# Side-chain edits in a minibinder against a DUF1707 protein

The target is a DUF1707 domain-containing protein from Streptosporangiaceae, and the sequence used here may be just one domain of it. Its site spans strands rich in arginine and lysine, together with loops that carry glycines and aromatic side chains.

Target sequence: MPLSEAERDQAVQRLQHAYAEGHLDSAEMEVRLEQALTARSPGTLATALAELPDERVELVSTGGRIRRSGAWRVPRSLRVIGEYGGANLDLSAADIRHSAIEIDFQLAYGSVLLILPKRASVDYDRVRLTWGTATHRPPRNPSPSTLHVQVSGELGYGRLKIRHR

The starting design, a 77-residue minibinder with three helices: SEEIERRKQEVRMIIFLVFEIFKRLREIFGEEKSELIDSMFLETNAILEEIYKELFGIGPEEDDEAEEILEEAAEEQ

This is the structural model for those sequences.
């Protein structure tokens, strides 16, 4: 499987970020950077990134509706936690620096509206529902995606609606 | 109005407490009774959502989505 320059660039950026955050010392950074720059396949590139902490952000609600829209920063891994209340997450104009992101919903009672960019794909098969539902309205004019969104988590009661804008 | 929104929040709190009660009942009675508990919850919750709609003219889930619906309509024009 050939390795794209975009994949290599993304890996180098991830290493630089981990180093800046203090998760790698200079010796580890040098070894991993050499591995990324010389990798010939996605598998060997993955070795350079092994065991790095992922960027993760949690949004927590204790009774209100979580709302994010406009040019907000979306991390590689986002977790949305709430007991009562839902979430409106509009990613259509968001600052997304990754080609793949994860969104995990841990919601007891509430509904979610997730608006993705038109050139995004989504997988929500891992969402567990007790008394809830999940639906996806695909984009009208499908085109090759530039972002993949993996949706997971648990919804006690409520609707997860996924749309594109 | 702020008073209407406060009333809506109070009713939503009641709906959430009913949900928590049924969730706890489901845990206590286990898998054997889960189908019965689920049916009772869905019926009870439907009644509460109807009450909310009668009080405020819109269901609680549609009310939660109202801001996004208005934004979508404005963008279409």
């Amino acid at each position: 499987m050939p390795l794209s320059e975009a994949e290599r660039d993304q890996a180098v950026q991830r290493l630089q970020h981990a180093y800046a955050e203090g998760h790698l010392d200079s010796a580890e950074m040098e070894v991993r950077l050499e591995q990324a720059l010389t990798a010939r396949s996605p598998g060997t590139l993955a070795t350079a990134l092994a065991e790095l902490p992922d960027e993760r952000v949690e949004l927590v609600s204790t009774g209100g509706r979580i709302r994010r829209s406009g040019a907000w920063r979306v991390p590689r891994s986002l977790r949305v936690i709430g007991e009562y209340g839902g979430a409106n997450l509009d990613l259509s104009a968001a600052d997304i620096r990754h080609s793949a992101i994860e969104i995990d919903f841990q919601l007891a009672y509430g509904s979610v509206l997730l608006i993705l960019p038109k050139r995004a794909s989504v997988d929500y098969d891992r969402v567990r529902l007790t008394w809830g539902t999940a639906t996806h309205r695909p984009p009208r004019n499908p085109s090759p995606s530039t972002l993949h969104v993996q949706v997971s988590g648990e919804l006690g009661y409520g609707r997860l609606k996924i749309r594109h804008r | 109005s702020e008073e209407i929104e406060r009333r809506k929040q109070e009713v939503r709190m009641i709906i959430f407490l009913v949900f928590e009660i049924f969730k706890r009942l489901r845990e206590i009675f286990g898998e054997e009774k889960s189908e019965l508990i689920d049916s009772m919850f869905l019926e009870t919750n439907a009644i509460l959502e109807e009450i909310y709609k009668e009080l405020f003219g819109i269901g609680p889930e549609e009310d939660d989505e109202a801001e996004e619906i208005l934004e979508e309509a404005a963008e279409e024009q």

At the start, binder helices 1 and 2 meet the target's loops around Y84, Y109, W131 and Y157. The acidic helix 3 lies against the strands, near the target's L113, R159, K161, R163 and R165. All structures and binding outcomes here are computational predictions, and none has been measured.

## Round 1: E68D

Per the model, E68D probably leaves recognition of the target intact. In helix 3, the glutamate rests against the target's L113 and pairs with R165, but it also sits near the like charge of the target's D90. Aspartate, one methylene shorter, stays on L113, avoids D90, and trades R165 for a salt bridge to the target's R67 and a hydrogen bond to N88. The gains and losses appear to cancel, and the starting design remains the best design so far.

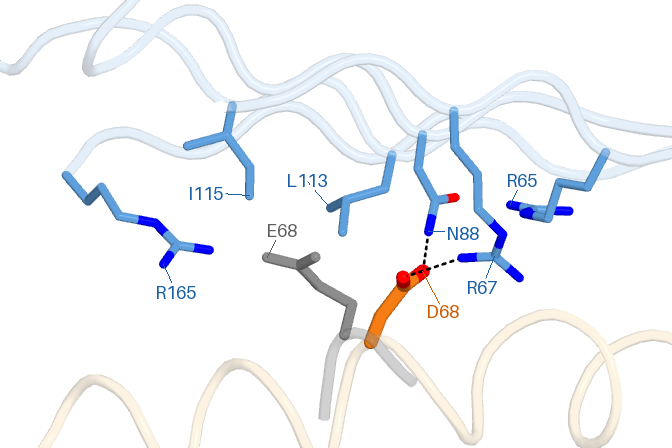
E68D, with the old side chain in gray, the new one in orange, and target residues including R67, N88, L113 and R165 in blue. Dashes in these pictures mark polar contacts in a single prediction; the text follows the consensus of the predictions, so the two can differ.

## Round 2: D64E

It seems that D64E, placed in the best design so far, is inconsequential for predicted binding. This helix 3 aspartate touches the target's loop residue R65, and the longer glutamate turns that contact into a salt bridge. However, the binder shifts on the target, and its E61 loses packing against the target's S111 and R159, which may offset the new pairing. The edit is not kept.

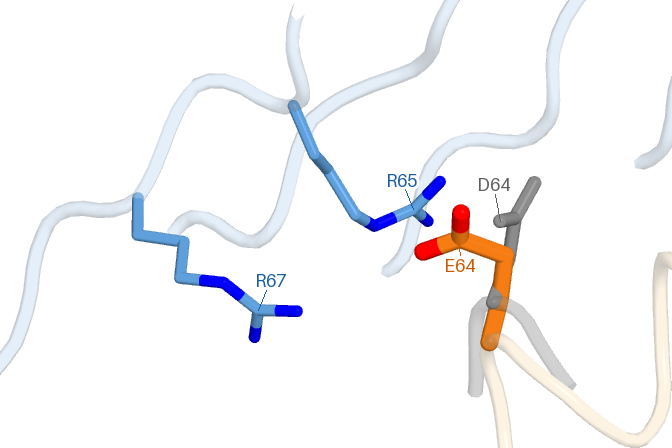
The binder's D64E beside the target's R65 and R67.

## Round 3: E65F

Judged against the best design so far, the E65F variant has a firmer predicted hold on the target. The helix 3 glutamate forms a salt bridge with the target's K161, whereas phenylalanine lies across S111, V112, L113 and K161. Charged as these strands are, they offer nonpolar surface in the leucine and the lysine's hydrocarbon stem. Covering it plausibly outweighs losing both the salt bridge and the contacts between binder E61 and target S111. E65F is carried forward.

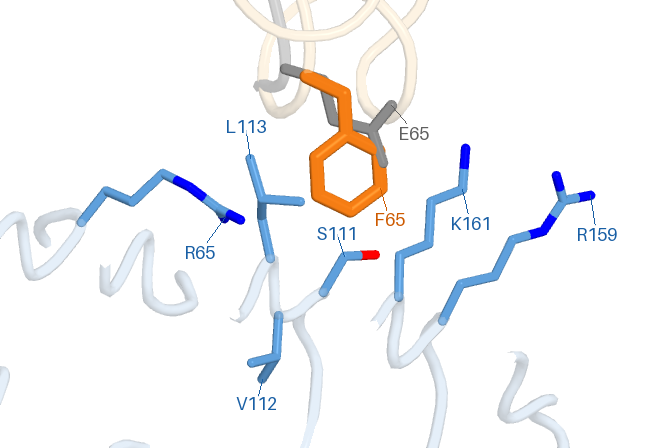
E65F shown with target residues including S111, V112, L113 and K161.

## Round 4: F19Y

According to the model, F19Y probably enhances recognition of the target. The phenylalanine projects from helix 1 among the target's A108, Y109, W131, G156 and Y157. Tyrosine retains A108, W131 and G156, and its hydroxyl has no evident hydrogen-bond partner, so the local contacts do not explain the gain.

The benefit may come from adjustments elsewhere: binder R12 settles against target Y84, binder D64 hydrogen-bonds to the backbone of target S111, and binder E68 pairs with target K161. F19Y is kept alongside E65F.

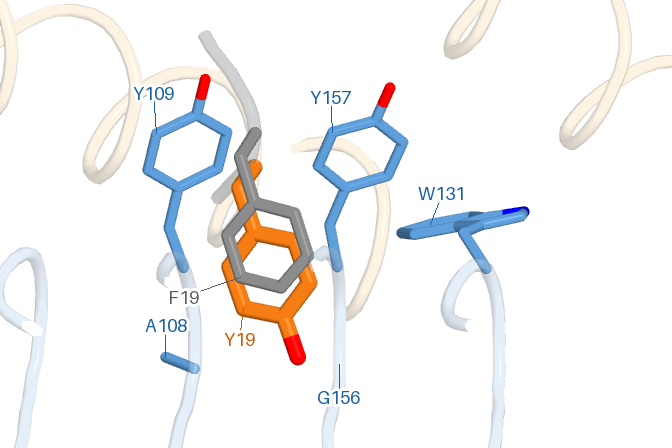
F19Y among the target's A108, Y109, W131, G156 and Y157.

## Round 5: F16H

F16H appears to make no real difference to predicted binding. On helix 1, phenylalanine leans against the target's E83, Y84 and A108. Histidine keeps E83 and Y84 and touches Y109 in place of A108, while binder D64 loses its bond to the target's S111 backbone. A smaller, more polar ring evidently can serve beside these loops, but it brings no advantage, and F16 stays.

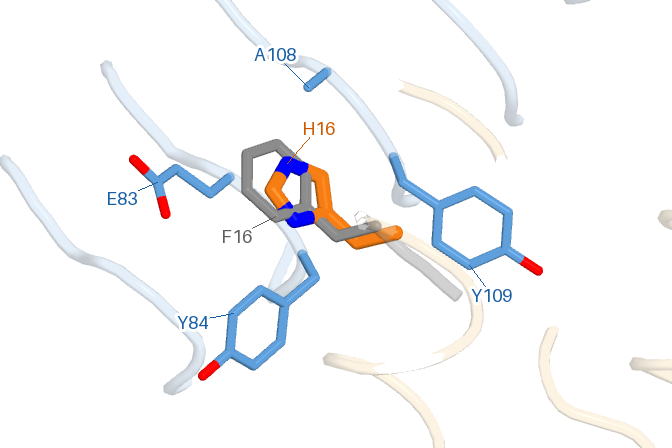
F16H next to the target's E83, Y84, A108 and Y109.

## Round 6: E71D

Compared with the best design so far, the E71D variant's modelled hold is neither firmer nor looser. Either acid at this helix 3 position makes a salt bridge with the target's R165. The long, flexible arginine can presumably accommodate the shorter partner. E71 is retained.

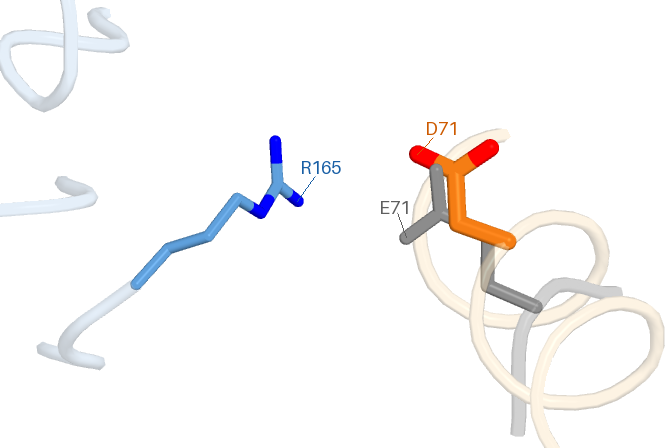
E71D with the target's R165.

## Round 7: F41Y

Per the model, F41Y probably improves recognition of the target. Both rings reach from helix 2 to the target's W131 and Y157, so the aromatic packing survives the added hydroxyl. The new contact is on helix 1, where binder R12 hydrogen-bonds to the backbone of target Y84. A subtle reseating could be responsible, though the contacts at position 41 itself offer no explanation. The best design so far becomes F19Y/F41Y/E65F.

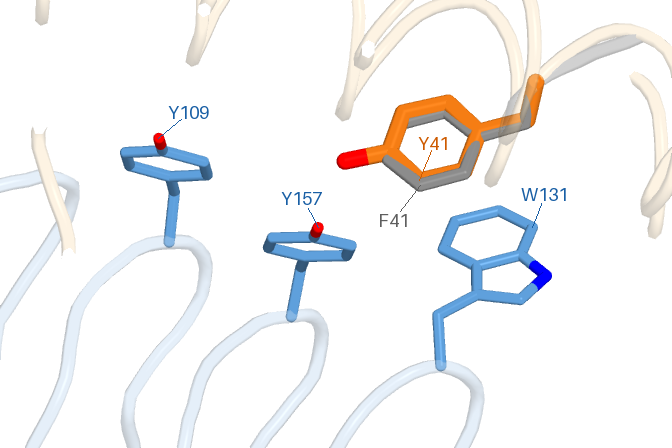
F41Y alongside the target's Y109, W131 and Y157.

## Round 8: E68D

It seems that E68D, placed in the F19Y/F41Y/E65F design, is favorable to predicted binding. Here glutamate and aspartate alike touch the target's L113 and form salt bridges with K161 and R163. The differences lie along the rest of helix 3: binder E72, E75 and E76 gain salt bridges to target K161, R163 and R137 respectively, while binder D64 and E67 each give up a hydrogen bond, to target S111 and N88.

The shorter acid may let the end of the helix sit closer to the basic strands. The same edit is neutral in round 1, where it has different charged partners, so its value appears to depend on the surrounding design. E68D is carried forward.

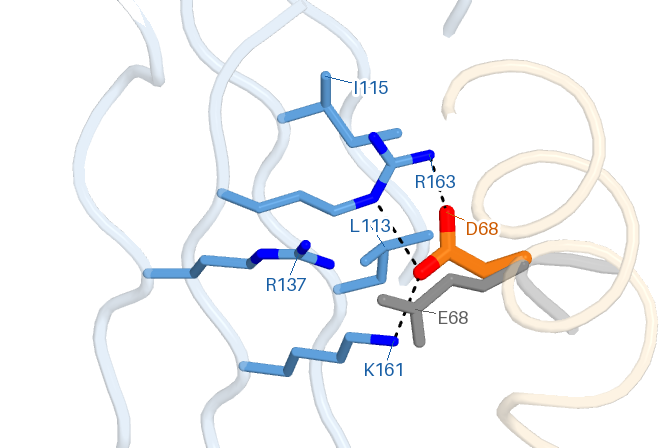
E68D with the target's L113, I115, R137, K161 and R163.

## Round 9: E72D

Judged against the best design so far, the E72D variant's predicted hold is looser. From helix 3, glutamate bridges the target's R137 and K161 while lying against R163. Aspartate pairs with R137 and R163 but lets go of K161, and binder E76 loses its salt bridge to target R137. Since the charge is unchanged, reach is the likely issue within this network. E72 stays.

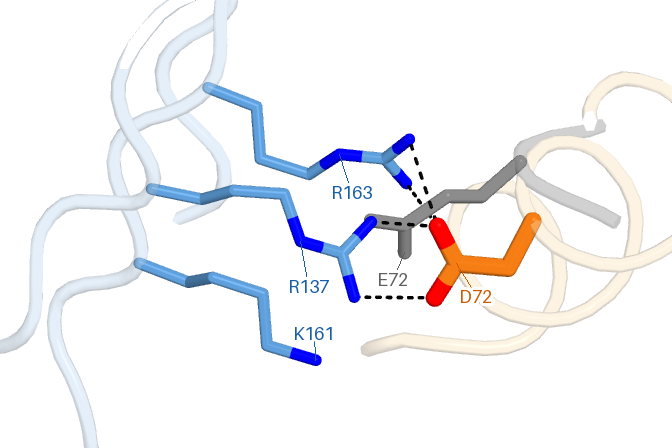
E72D among the target's R137, K161 and R163.

## Round 10: R12K

In the model, R12K probably leaves recognition of the target as it is. The helix 1 arginine lies along the target's Y84 and hydrogen-bonds to its backbone, whereas lysine only grazes that residue. Meanwhile binder Q9 gains a hydrogen bond to the backbone of target G63, and binder R26 meets target T130. Either these compensate or the arginine contributes less than its contacts suggest. The edit is set aside.

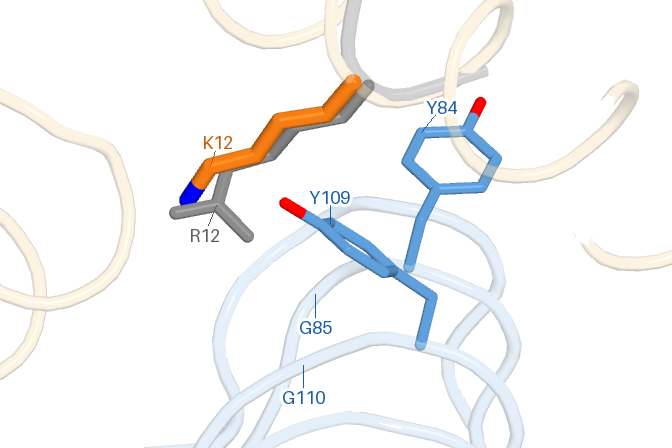
R12K near the target's Y84, G85, Y109 and G110.

## Round 11: M13R

Added to the best design so far, M13R seems neutral for predicted binding. Methionine and arginine both contact the target's Y84 from helix 1, and the new charge finds no salt-bridge partner. Arginine's long stem probably stands in for methionine against the ring. Binder R12 loses its bond to the Y84 backbone as binder Q9 gains one to target G63, another apparently even exchange. M13 remains.

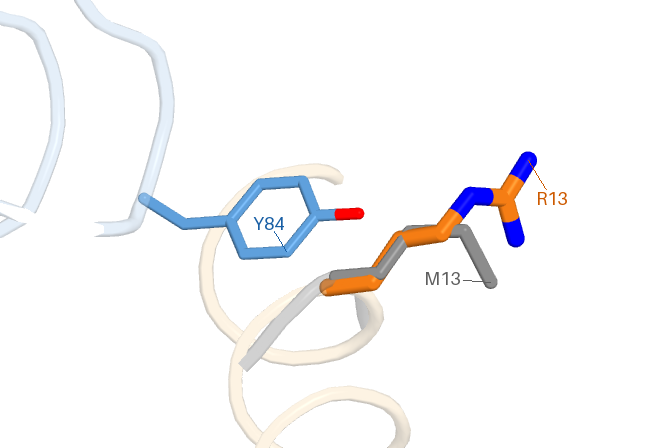
M13R beside the target's Y84.

## Round 12: E49M

Set against the best design so far, the E49M variant is predicted to hold the target more loosely. The helix 2 glutamate hydrogen-bonds to the target's Y109 and rests against Y157. Methionine preserves the Y157 contact but loses the hydrogen bond, which suggests that this tyrosine-rich patch needs a polar partner as well as packing.

Binder R12 also comes away from target Y84, and binder D64 loses its bond to the backbone of target S111. Similar losses are tolerated in round 10, making the Y109 bond the likelier cause. E49 is retained.

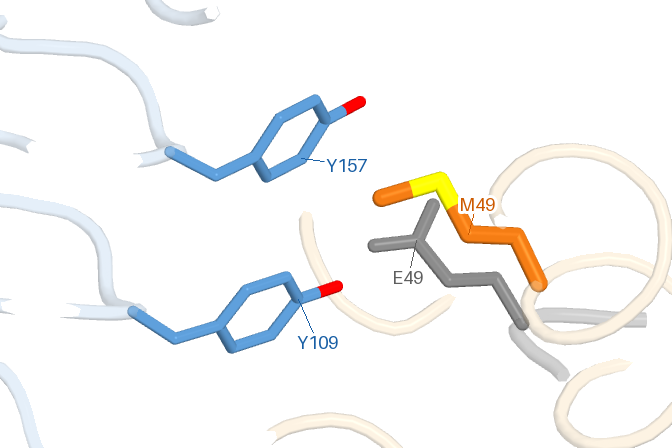
E49M with the target's Y109 and Y157.

## Round 13: F22L

Per the model, F22L probably impairs recognition of the target, and by a large margin. Both side chains touch the target's W131 from helix 1, but a branched leucine cannot offer the indole the broad aromatic surface that phenylalanine does.

Other contacts rearrange too. Binder R12 and F16 now touch target Y109, while the hydrogen bonds from binder E49 to Y109 and from R12 to the target's Y84 backbone disappear. My inference is that F22 helps seat the binder around W131, with consequences across the loops. F22 stays.

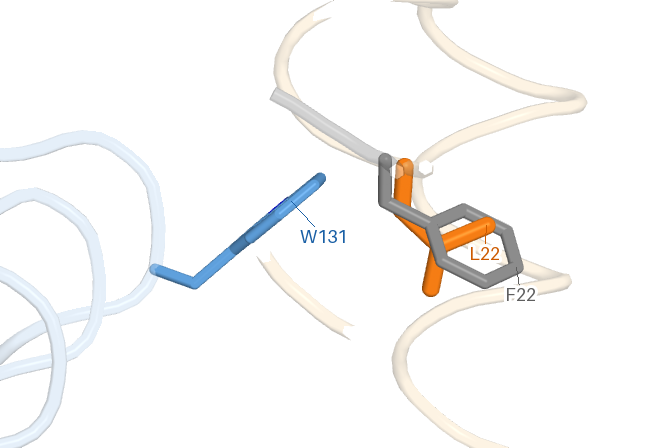
F22L next to the target's W131.

## Round 14: E72Y

It seems that E72Y, introduced into the best design so far, is unfavorable to predicted binding. Tyrosine lies against the target's R137 and hydrogen-bonds to it, but gives up the glutamate's salt bridges to R137 and K161 and its contact with R163. Both replacements tried at this helix 3 position lose K161, which suggests a need for negative charge and sufficient length together. The edit is dropped.

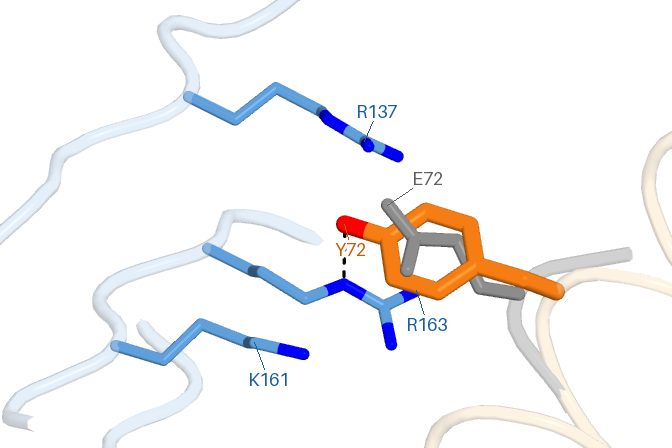
E72Y shown with the target's R137, K161 and R163.

## Round 15: I15L

Judged against the best design so far, the I15L variant's computed hold is about the same. Both isomers sit against the target's Y109 from helix 1, so the position of the branch seems to matter little. Binder R12 loses its hydrogen bond to the target's Y84 backbone, again without evident cost. I15 is kept.

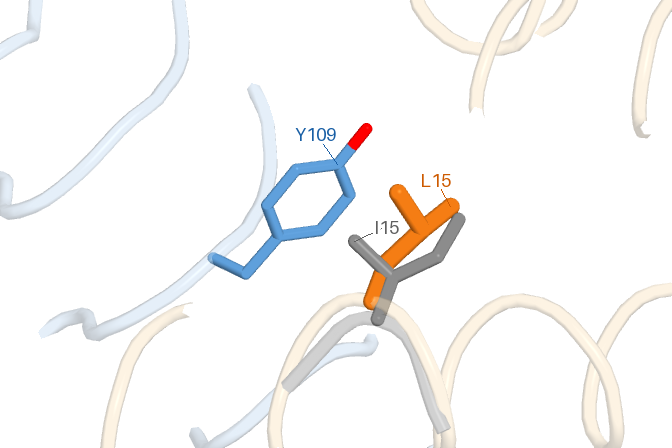
I15L beside the target's Y109.

## The best design and what the target wants

The best design overall is F19Y/F41Y/E65F/E68D, whose predicted binding is far better than that of the start.

Final sequence: SEEIERRKQEVRMIIFLVYEIFKRLREIFGEEKSELIDSMYLETNAILEEIYKELFGIGPEEDDFAEDILEEAAEEQ

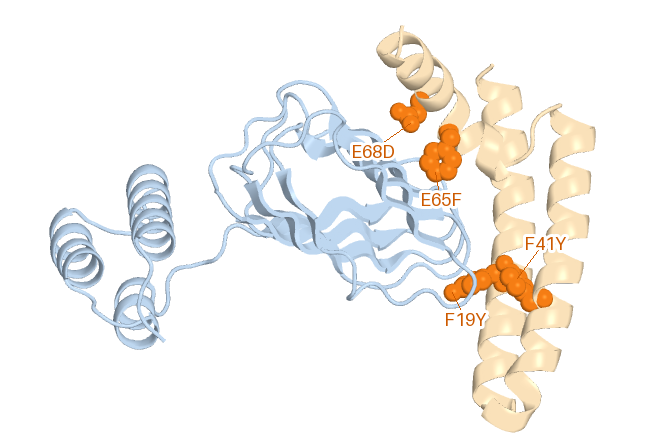
The whole final complex, with the target in pale blue, the binder in pale orange, and the side chains of F19Y/F41Y/E65F/E68D as orange spheres.

At the target's loops, the predictions favor aromatic side chains around W131: phenylalanine at binder position 22 and tyrosines at 19 and 41, although the advantage of the hydroxyls is unexplained. They also favor glutamate at 49, which hydrogen-bonds to the target's Y109. Binder D38 and N45 hydrogen-bond to target W131 and Y157, but no edit tests them.

On the strands, the predictions favor phenylalanine at binder position 65, covering the target's S111 to L113, followed by acids that meet its R137, K161 and R163. In this design that means the shorter aspartate at 68 and the longer glutamate at 72. Binder positions 12, 13, 15, 16, 64 and 71 each tolerate the one alternative tried.

The edits predicted to weaken binding, and so best avoided, are aspartate or tyrosine at binder position 72, methionine at 49 and, above all, leucine in place of the ring at 22.